Client: The target is a PTS EIIB type-2 domain-containing protein from Actinomycetes: MKHVAVVCGAGVATSSVIRKRIEAHYDVRKIDVNVTQATVMDLLSPQFSADAIVTTVTIPTSIGIPQLSGMPLLLGTDSRVTFEALDQLLGFTSRREDPQA

The starting antibody Fv is: VH: QVQLQQSGPRLVRPSQTLSLTCAISGDSISSTYRVWSWIRQSPSRGLEWLGRTSYDSKWTNDYAVSVKSRITVNPDTSRNQFTLQLNSVTPEDTALYYCARHSVDDDDTPAQYWGQGTLVTVSS VL: QSALTQPASVSGSPGQSITISCTGTSSNIGGDAIITWYQQHPDKAPKVLLYYDDIRASGVSSRFSGSKSGNTASLTISGLQAEDQADYHCSSTPSSGVEVFGGGTKLTVL

Predicted complex (target, then binder):
Amino acid sequence: MKHVAVVCGAGVATSSVIRKRIEAHYDVRKIDVNVTQATVMDLLSPQFSADAIVTTVTIPTSIGIPQLSGMPLLLGTDSRVTFEALDQLLGFTSRREDPQA
Amino acid sequence: QVQLQQSGPRLVRPSQTLSLTCAISGDSISSTYRVWSWIRQSPSRGLEWLGRTSYDSKWTNDYAVSVKSRITVNPDTSRNQFTLQLNSVTPEDTALYYCARHSVDDDDTPAQYWGQGTLVTVSS
Amino acid sequence: QSALTQPASVSGSPGQSITISCTGTSSNIGGDAIITWYQQHPDKAPKVLLYYDDIRASGVSSRFSGSKSGNTASLTISGLQAEDQADYHCSSTPSSGVEVFGGGTKLTVL
């Protein structure tokens, strides 16, 4: 089961919105994805792990986990592009590699 | 301070095109993570979202199904404004039209700004 | 017609609590959709009271609160005051869709 961590700066409410929207995206497709809310401080723990981070704040690349902006999911702008990028990070997009078809 | 100022005609005849402009001060139309919308209000329909434009590396537009065949929302970066064009209007398009910006502030707090409203009457 | 159903009017006396309902379906309230509540005084644009279902916008009194259960969202105004007399709108924004509005509710403070 792939794991996505959602990280926001100001509060739990924005990360809850992003989490719910990621969960809905995969639930409709019947794909099991574990989506959790995390703080920046959680990312500093050696015990922390995730397959991808979706964030509204700047996170150092030295964390070593692939990152995407969560801002399009908060605003409802072009969310399909964000979800396509997330699918690629999680490895779900092997049959979408023909843009000319 | 962000401010949205609307302009455009208040009377439009049936079958013509309704055109409205929303001028932006205190922000840029091409800022990322901004949504620039047109919303109308009438006694019979209440508030009705019509369409939006946004910029993130490219411009993306979304339109309400009810008007999708007749509507265009255009950003204008040189004038820092965006426009509504609604073709083939009928008296059912008579409404109070608003432009609005939706965004998230630096601290992840949502913010909305609305124009002053323009009452447009569609009548012979 | 509106996708979301609100009562056309409600009334209350100063100091009372009132609740305005916003009812839809599992696809526009009960799922992952986000509910926004707006206040609109006469001749003014709507302003956001609550976003993300129940979070108060900056400067909004704690007398305003929101809740969501099943396919119904609710706005509660406690300690009703004269300046609360206005129109109130709910809206729903689903994760992959656009904002849809309720029909609005006129609140009268008697």
């Amino acid at each position: 089961m792939k794991h996505v961590a959602v990280v926001c700066g100001a509060g739990v409410a924005t990360s809850s919105v992003i989490r719910k929207r990621i969960e809905a995206h995969y639930d409709v497709r019947k794909i099991d994805v574990n989506v959790t809310q995390a703080t920046v401080m959680d990312l500093l723990s050696p015990q922390f792990s995730a397959d991808a981070i979706v964030t509204t704040v700047t996170i150092p690349t030295s964390i070593g986990i692939p990152q995407l902006s969560g801002m399009p999911l908060l605003l409802g702008t072009d969310s399909r592009v964000t979800f396509e990028a997330l699918d690629q990070l999680l490895g779900f997009t092997s049959r979408r590699e023909d843009p000319q078809a | 301070q962000v401010q949205l100022q609307q302009s455009g005609p208040r009377l439009v005849r049936p079958s013509q095109t309704l055109s409205l402009t929303c001028a932006i001060s205190g922000d840029s139309i091409s800022s990322t993570y901004r949504v620039w919308s047109w919303i109308r209000q009438s006694p019979s329909r209440g508030l009705e979202w019509l369409g939006r434009t946004s910029y993130d590396s490219k411009w993306t537009n979304d339109y309400a199904v009810s008007v999708k065949s007749r509507i265009t929302v255009n950003p204008d970066t040189s004038r820092n404004q965006f426009t509504l064009q609604l073709n083939s209007v009928t008296p059912e398009d008579t409404a109070l039209y608003y432009c609005a910006r939706h965004s998230v502030d630096d601290d992840d707090t949502p913010a909305q700004y609305w124009g002053q409203g323009t009452l447009v009457t569609v009548s012979s | 017609q509106s996708a979301l159903t609100q009562p056309a009017s409600v009334s209350g006396s100063p100091g009372q609590s009132i609740t305005i309902s916003c009812t839809g379906t599992s696809s526009n309230i009960g799922g992952d959709a986000i509910i926004t509540w707006y206040q609109q005084h006469p001749d003014k644009a709507p302003k956001v009271l609550l976003y993300y279902d129940d979070i108060r916008a900056s400067g909004v009194s704690s007398r305003f609160s929101g809740s969501k259960s099943g396919n119904t969202a609710s706005l509660t105004i406690s300690g009703l005051q004269a300046e609360d007399q206005a129109d109130y709108h709910c809206s729903s924004t689903p994760s992959s869709g656009v904002e849809v509005f309720g029909g609005g509710t006129k609140l009268t403070v008697l």

How does it sit?

Consultant: All structures and outcomes here come from computation, not experiment. Numbering is sequential along each chain; binder residues carry HC or LC, and unmarked residues are the target's.

HC Val104 rests against hydrophobic Met71, Leu74 and Leu75. HC Tyr33 hydrogen-bonds to Ser69, HC Arg52 to the Gly76 backbone and HC Asp108 to the Gly9 backbone. LC Asp32, LC Ile34 and LC Tyr52 line the helix running from Ala13 to Ala24.

Client: What does the first trial, HC H102F/LC I34R, do?

Consultant: HC His102 grazes Leu75, and LC Ile34 lies against Val17 and Arg21. The pair ranks far worse, with no reliable pose. A positive charge beside Arg21 may be responsible.

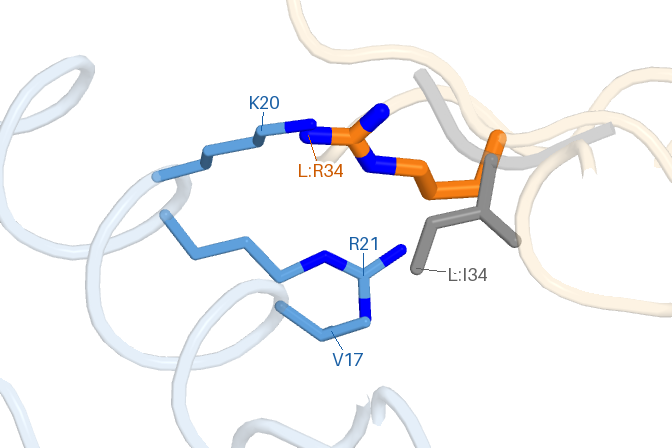
LC I34R is overlaid on the earlier pose near Val17 and Arg21, with the old side chain gray, the new orange and target residues blue. The close-ups each come from a single predicted structure, whose polar contacts are dashed; the text counts only contacts that most of the models share.

Client: And HC H102F/LC S96T?

Consultant: HC His102 grazes Leu75, while LC Ser96 has no lasting contact. This is predicted to improve binding and becomes the baseline. The new residues hardly touch the target, but the pose shifts, bringing HC Tyr33 to Ala10 and Thr56, and HC Asp56 to Met71. The benefit seems indirect, and casts suspicion on LC I34R in the previous trial.

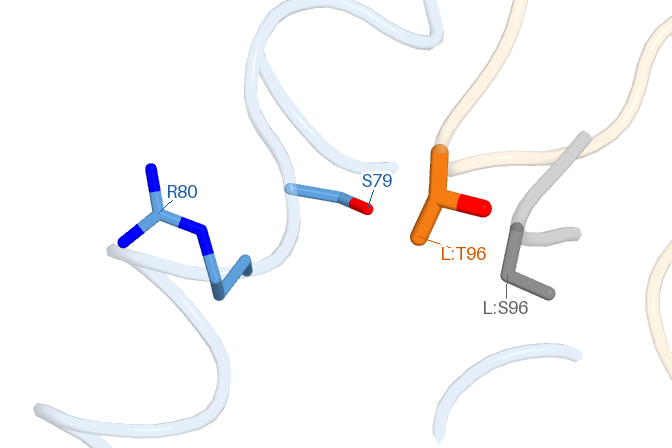
LC S96T is shown with Ser79 and Arg80.

Client: What about LC I34D/Y52R?

Consultant: LC Ile34 contacts Val17 and Arg21; LC Tyr52 covers Ala13, Thr14 and Val17, hydrogen-bonding to Thr14. Computed binding goes down. Both replacements largely lose contact, suggesting that charges suit this partly nonpolar helix face poorly.

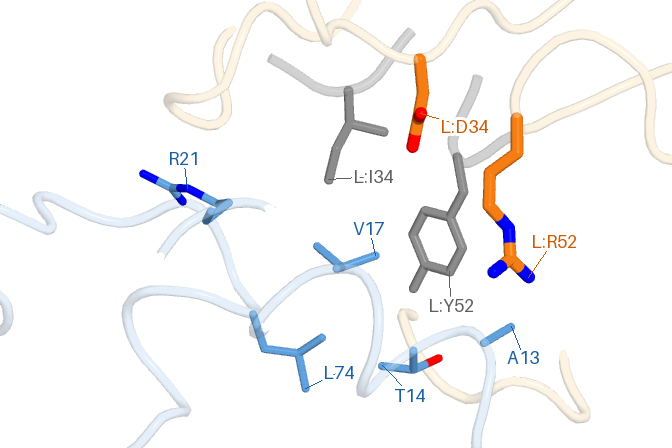
LC I34D/Y52R is shown with Ala13, Thr14, Val17 and Arg21.

Client: How does HC T60I/LC Y52F/LC P94S fare?

Consultant: HC Thr60 touches Thr77, LC Tyr52 holds the helix, and LC Pro94 skims Arg21 and Gly76. The ranking is about level, so the baseline stays. HC Ile60 keeps Thr77, LC Ser94 disengages, and LC Phe52 keeps only Val17. The ring may matter more than its hydroxyl.

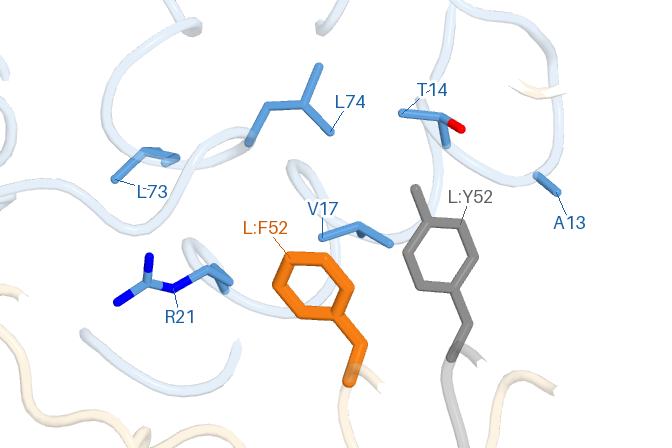
LC Y52F appears beside Ala13, Thr14 and Val17.

Client: And HC D56Y/LC D32I?

Consultant: HC Asp56 touches Met71, and LC Asp32 bonds through its backbone to Arg21. The variant is inferior by the score. In a shifted pose, HC Tyr56 meets Ser69 and Pro72, and LC Ile32 meets Ala24. These apparently fail to offset lost bonds to Arg21, Thr56 and Leu75.

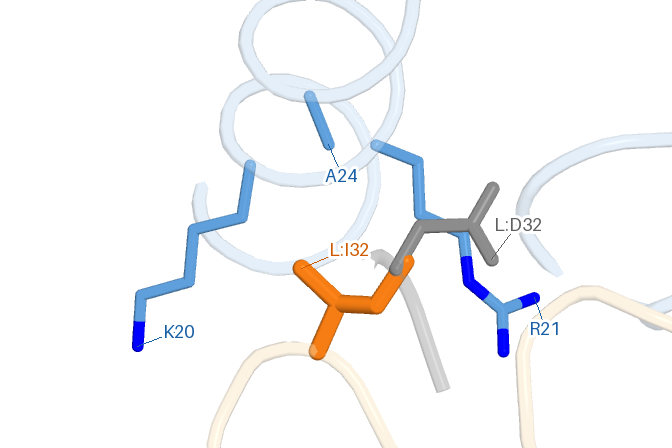
LC D32I appears with Lys20, Arg21 and Ala24.

Client: What happens with HC Y33F/LC S95K?

Consultant: HC Tyr33 nestles among Gly9, Ala10, Met71 and Leu74 and bonds to Thr56; LC Ser95 touches Arg21 and bonds to Ser79. Computed binding falls sharply, leaving no dependable pose. Losing either hydroxyl, or placing lysine near Arg21, could contribute.

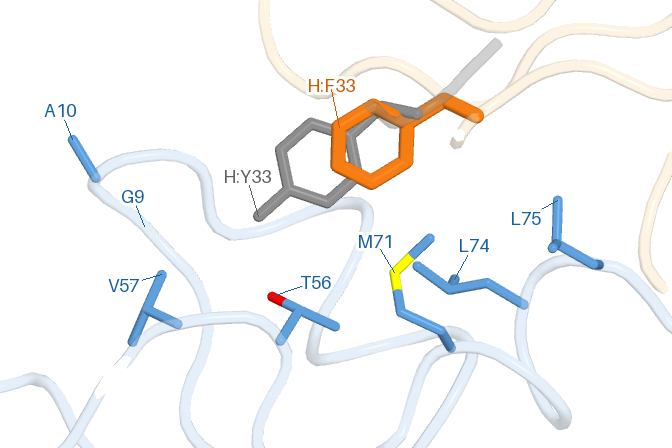
HC Y33F is drawn with Ala10, Thr56, Met71 and Leu74.

Client: And HC R52H/T60N?

Consultant: HC Arg52 bonds to the Leu75 and Gly76 backbones, and HC Thr60 touches Thr77. Predicted binding is essentially unchanged, and the baseline stands. As the pose shifts, HC His52 meets Thr77 and HC Asn60 bonds to Asp78, perhaps an even trade.

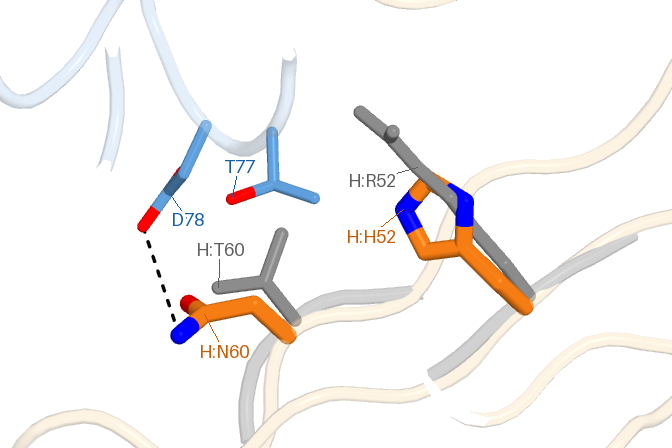
HC R52H/T60N is shown near Thr77 and Asp78, with the old binder overlaid on the new pose.

Client: What of HC V104P/D106S?

Consultant: HC Val104 contacts Leu74 and Leu75, its backbone bonding to Thr14. HC Asp106 bonds to Ala10 and to the backbone from Val12 to Thr14. The pair ranks worse. HC Pro104 keeps both leucines, but HC Ser106 disengages and the pose moves. Aspartate suits the exposed amides at a helix's start, so its loss plausibly costs.

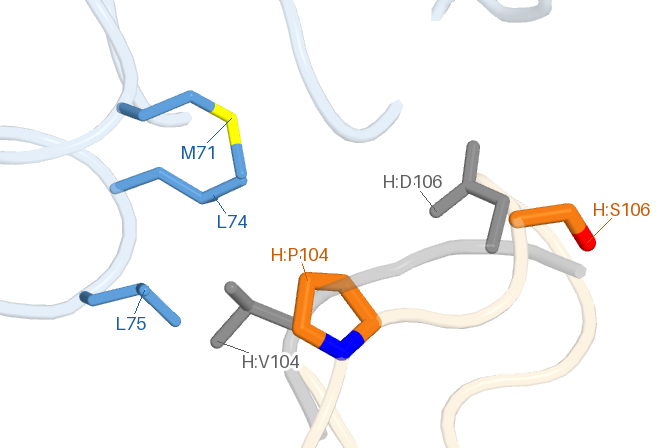
HC V104P/D106S is shown with Met71, Leu74 and Leu75, the old binder overlaid on the new pose.

Client: And HC D106L/LC I34Q/LC Y52T?

Consultant: HC Asp106 caps that helix, while LC Ile34 and LC Tyr52 share Val17. This is predicted to impair binding severely, and no credible pose emerges. Removing the cap and the nonpolar cover together is probably too much.

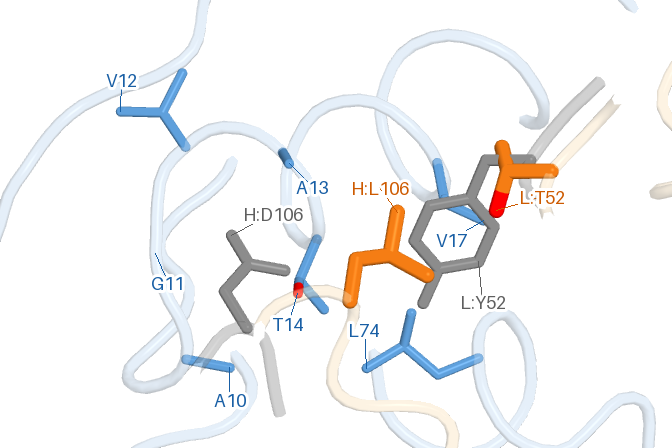
HC D106L/LC Y52T appears with Ala10, Thr14 and Val17.

Client: How about HC S54N/LC D32S?

Consultant: HC Ser54 brushes Leu75 and Thr77; LC Asp32 leans on Arg21. The variant ranks far worse, without a trustworthy pose. Losing an acid near Arg21 might matter, but the contacts do not settle it.

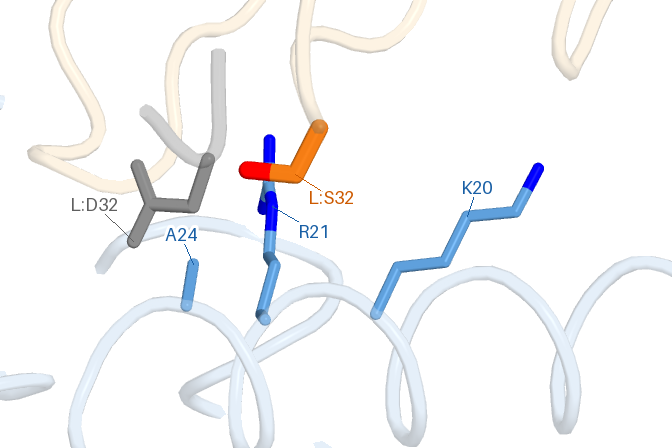
LC D32S is drawn with Lys20, Arg21 and Ala24.

Client: What does HC Y33G/LC N28D/LC G31P do?

Consultant: HC Tyr33 has its Thr56 bond and surrounding contacts, LC Asn28 has no stable partner, and LC Gly31 grazes Ala24. Computed binding goes up greatly, making this the baseline. HC Gly33 only skims Met71 and Leu75, LC Asp28 stays free, and LC Pro31 reaches Val28. The pose shifts, setting HC Val35 and HC Phe102 against Leu75. Removing the bulky ring may allow this reseating, though no substitution is isolated.

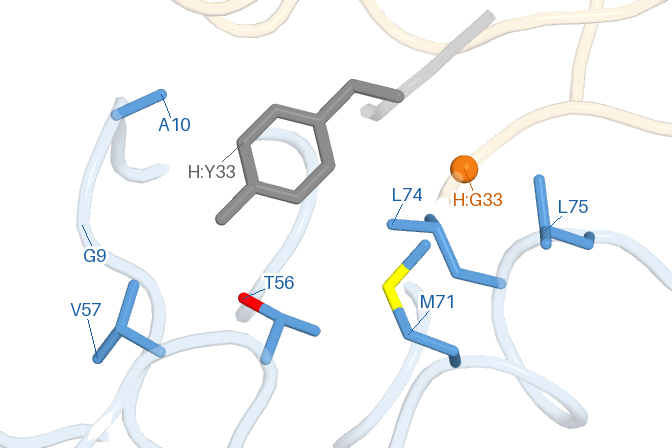
HC Y33G is shown with Thr56, Met71, Leu74 and Leu75.

Client: And HC I29V/LC S95Y?

Consultant: HC Ile29 has no lasting contact, and LC Ser95 now holds Ser79 through its backbone alone. The pair is superior by the score and becomes the baseline. LC Tyr95 retains a backbone bond to Ser79 and adds His25, Arg80, Phe83, Arg96 and Pro99. The ring probably fills available space, although HC Val29, still out of contact, could help indirectly.

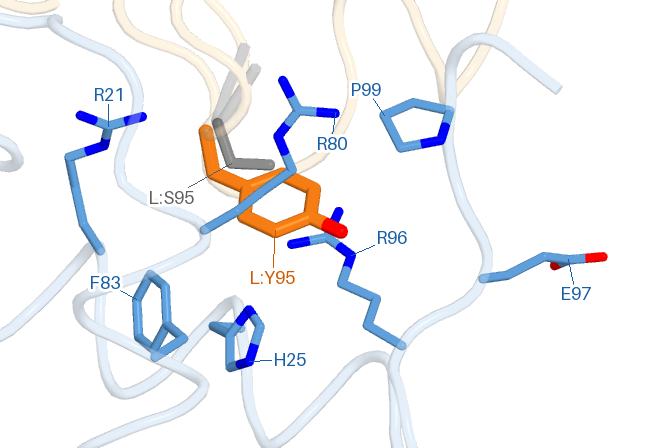
LC S95Y appears among His25, Arg80, Phe83, Arg96 and Pro99.

Client: What about LC D32N/T96V?

Consultant: LC Asp32 contacts Arg21 and Ala24 and forms a salt bridge with Arg96; LC Thr96 rests on Arg80 and Pro99. This is predicted to diminish binding greatly. The pose is different, with LC Asn32 only brushing the helix and LC Val96 at Leu74. The lost salt bridge is one plausible cause.

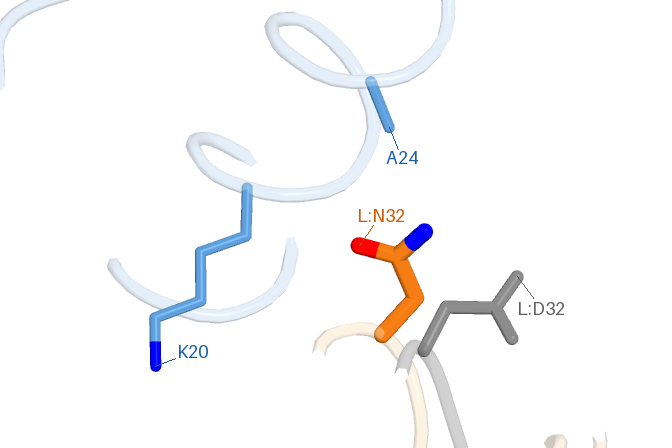
LC D32N is shown near Lys20 and Ala24, with the old binder overlaid on the new pose.

Client: And LC D28N/T93Q?

Consultant: LC Asp28 has no stable partner, and LC Thr93 touches Gly76. The variant ranks worse. LC Asn28 stays free and LC Gln93 keeps Gly76, yet HC Asp62 loses Asp78 and LC Tyr95 loses its Ser79 bond. The harm appears indirect.

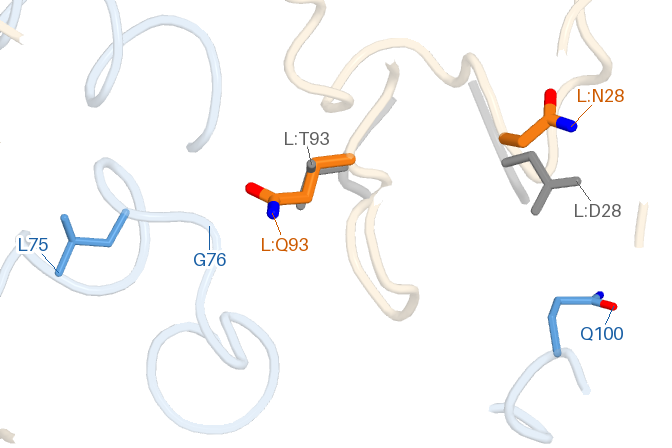
LC D28N/T93Q is drawn with Leu75, Gly76 and Gln100.

Client: How does HC D56R/LC Y52R do?

Consultant: HC Asp56 bonds to Ser69 and touches Met71; LC Tyr52 spans Val17 and Leu74, bonding to the latter's backbone. Computed binding drops steeply, with no reliable pose. Arginine probably sits badly against these hydrophobic residues.

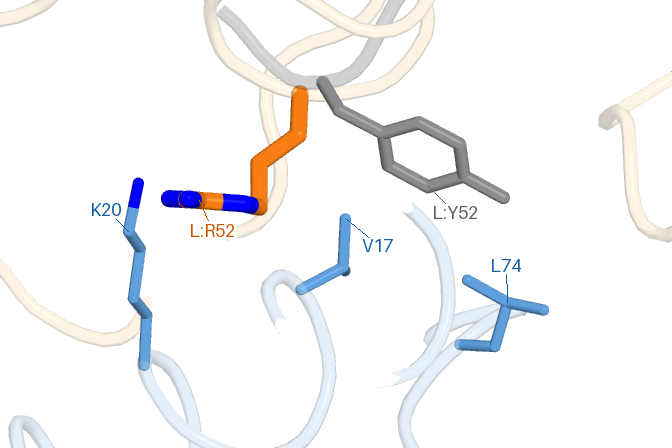
LC Y52R appears with Val17, Lys20 and Leu74.

Client: And LC Y52I/T96K?

Consultant: LC Tyr52 bridges Val17 and Leu74, while LC Thr96 meets Arg80 and Pro99. The result is far inferior by the score, and its pose is uncertain. Isoleucine may lack the ring's reach, and lysine may repel Arg80.

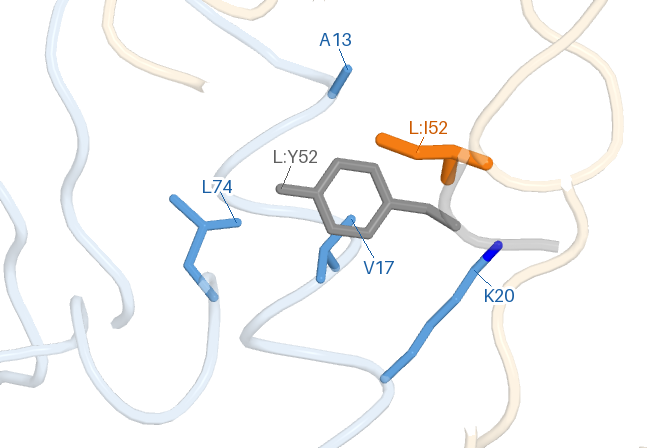
LC Y52I is shown with Val17, Lys20 and Leu74.

Client: What about LC I34F/Y52E?

Consultant: LC Ile34 touches Arg21, and LC Tyr52 again covers Val17 and Leu74. The pair ranks far worse and yields no dependable pose. Phenylalanine could crowd Arg21, while glutamate likely mismatches the nonpolar patch.

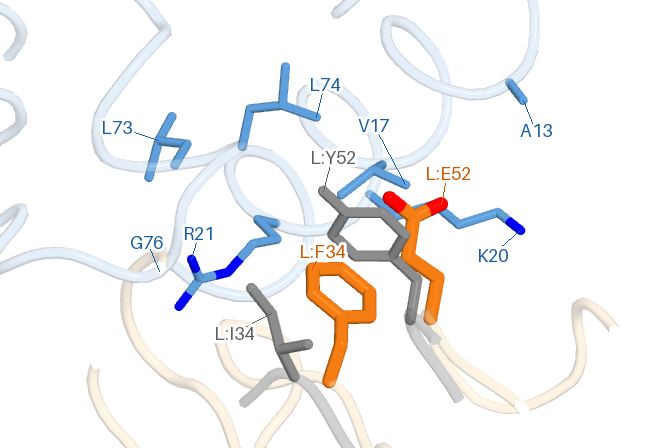
LC I34F/Y52E is overlaid on the earlier pose near Val17, Arg21 and Leu74.

Client: Which design ranks best overall?

Consultant: The one carrying HC I29V/Y33G/H102F and LC N28D/G31P/S95Y/S96T. It ranks far better than the start, with a confidently predicted interface. Its sequence is: VH: QVQLQQSGPRLVRPSQTLSLTCAISGDSVSSTGRVWSWIRQSPSRGLEWLGRTSYDSKWTNDYAVSVKSRITVNPDTSRNQFTLQLNSVTPEDTALYYCARFSVDDDDTPAQYWGQGTLVTVSS VL: QSALTQPASVSGSPGQSITISCTGTSSDIGPDAIITWYQQHPDKAPKVLLYYDDIRASGVSSRFSGSKSGNTASLTISGLQAEDQADYHCSSTPYTGVEVFGGGTKLTVL

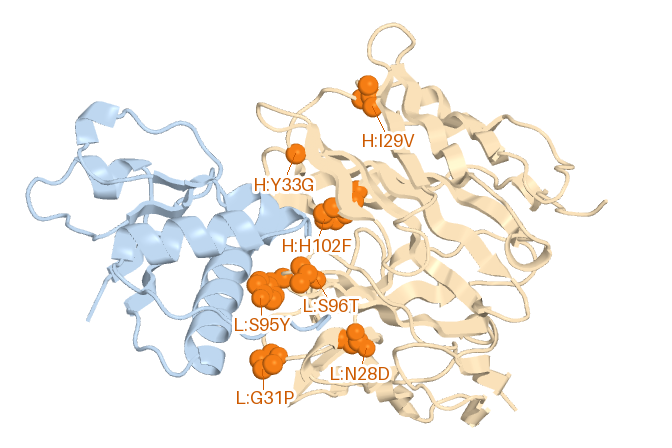
The whole final complex shows the target in pale blue, the binder in pale orange and side chains differing from the start as orange spheres.

Client: So what does this target want from a binder?

Consultant: The predictions favor nonpolar cover for Leu74 and Leu75 from HC Val35, HC Phe102 and HC Val104, in a pose with glycine at HC position 33. They favor aromatic rings at LC position 52, between Val17 and Leu74, and LC position 95, among His25, Arg80 and Phe83. Along the helix, LC Ile34 and LC Pro31 supply compact nonpolar contacts, while acidic LC Asp32 pairs with Arg96. HC Arg52, HC Asp56 and HC Asp108 add hydrogen bonds.

They disfavor losing the ring at LC position 52, replacing LC Asp32 or LC Ile34, and adding positive charge near Arg21 or Arg80. Because the substitutions come in groups, each preference remains an inference.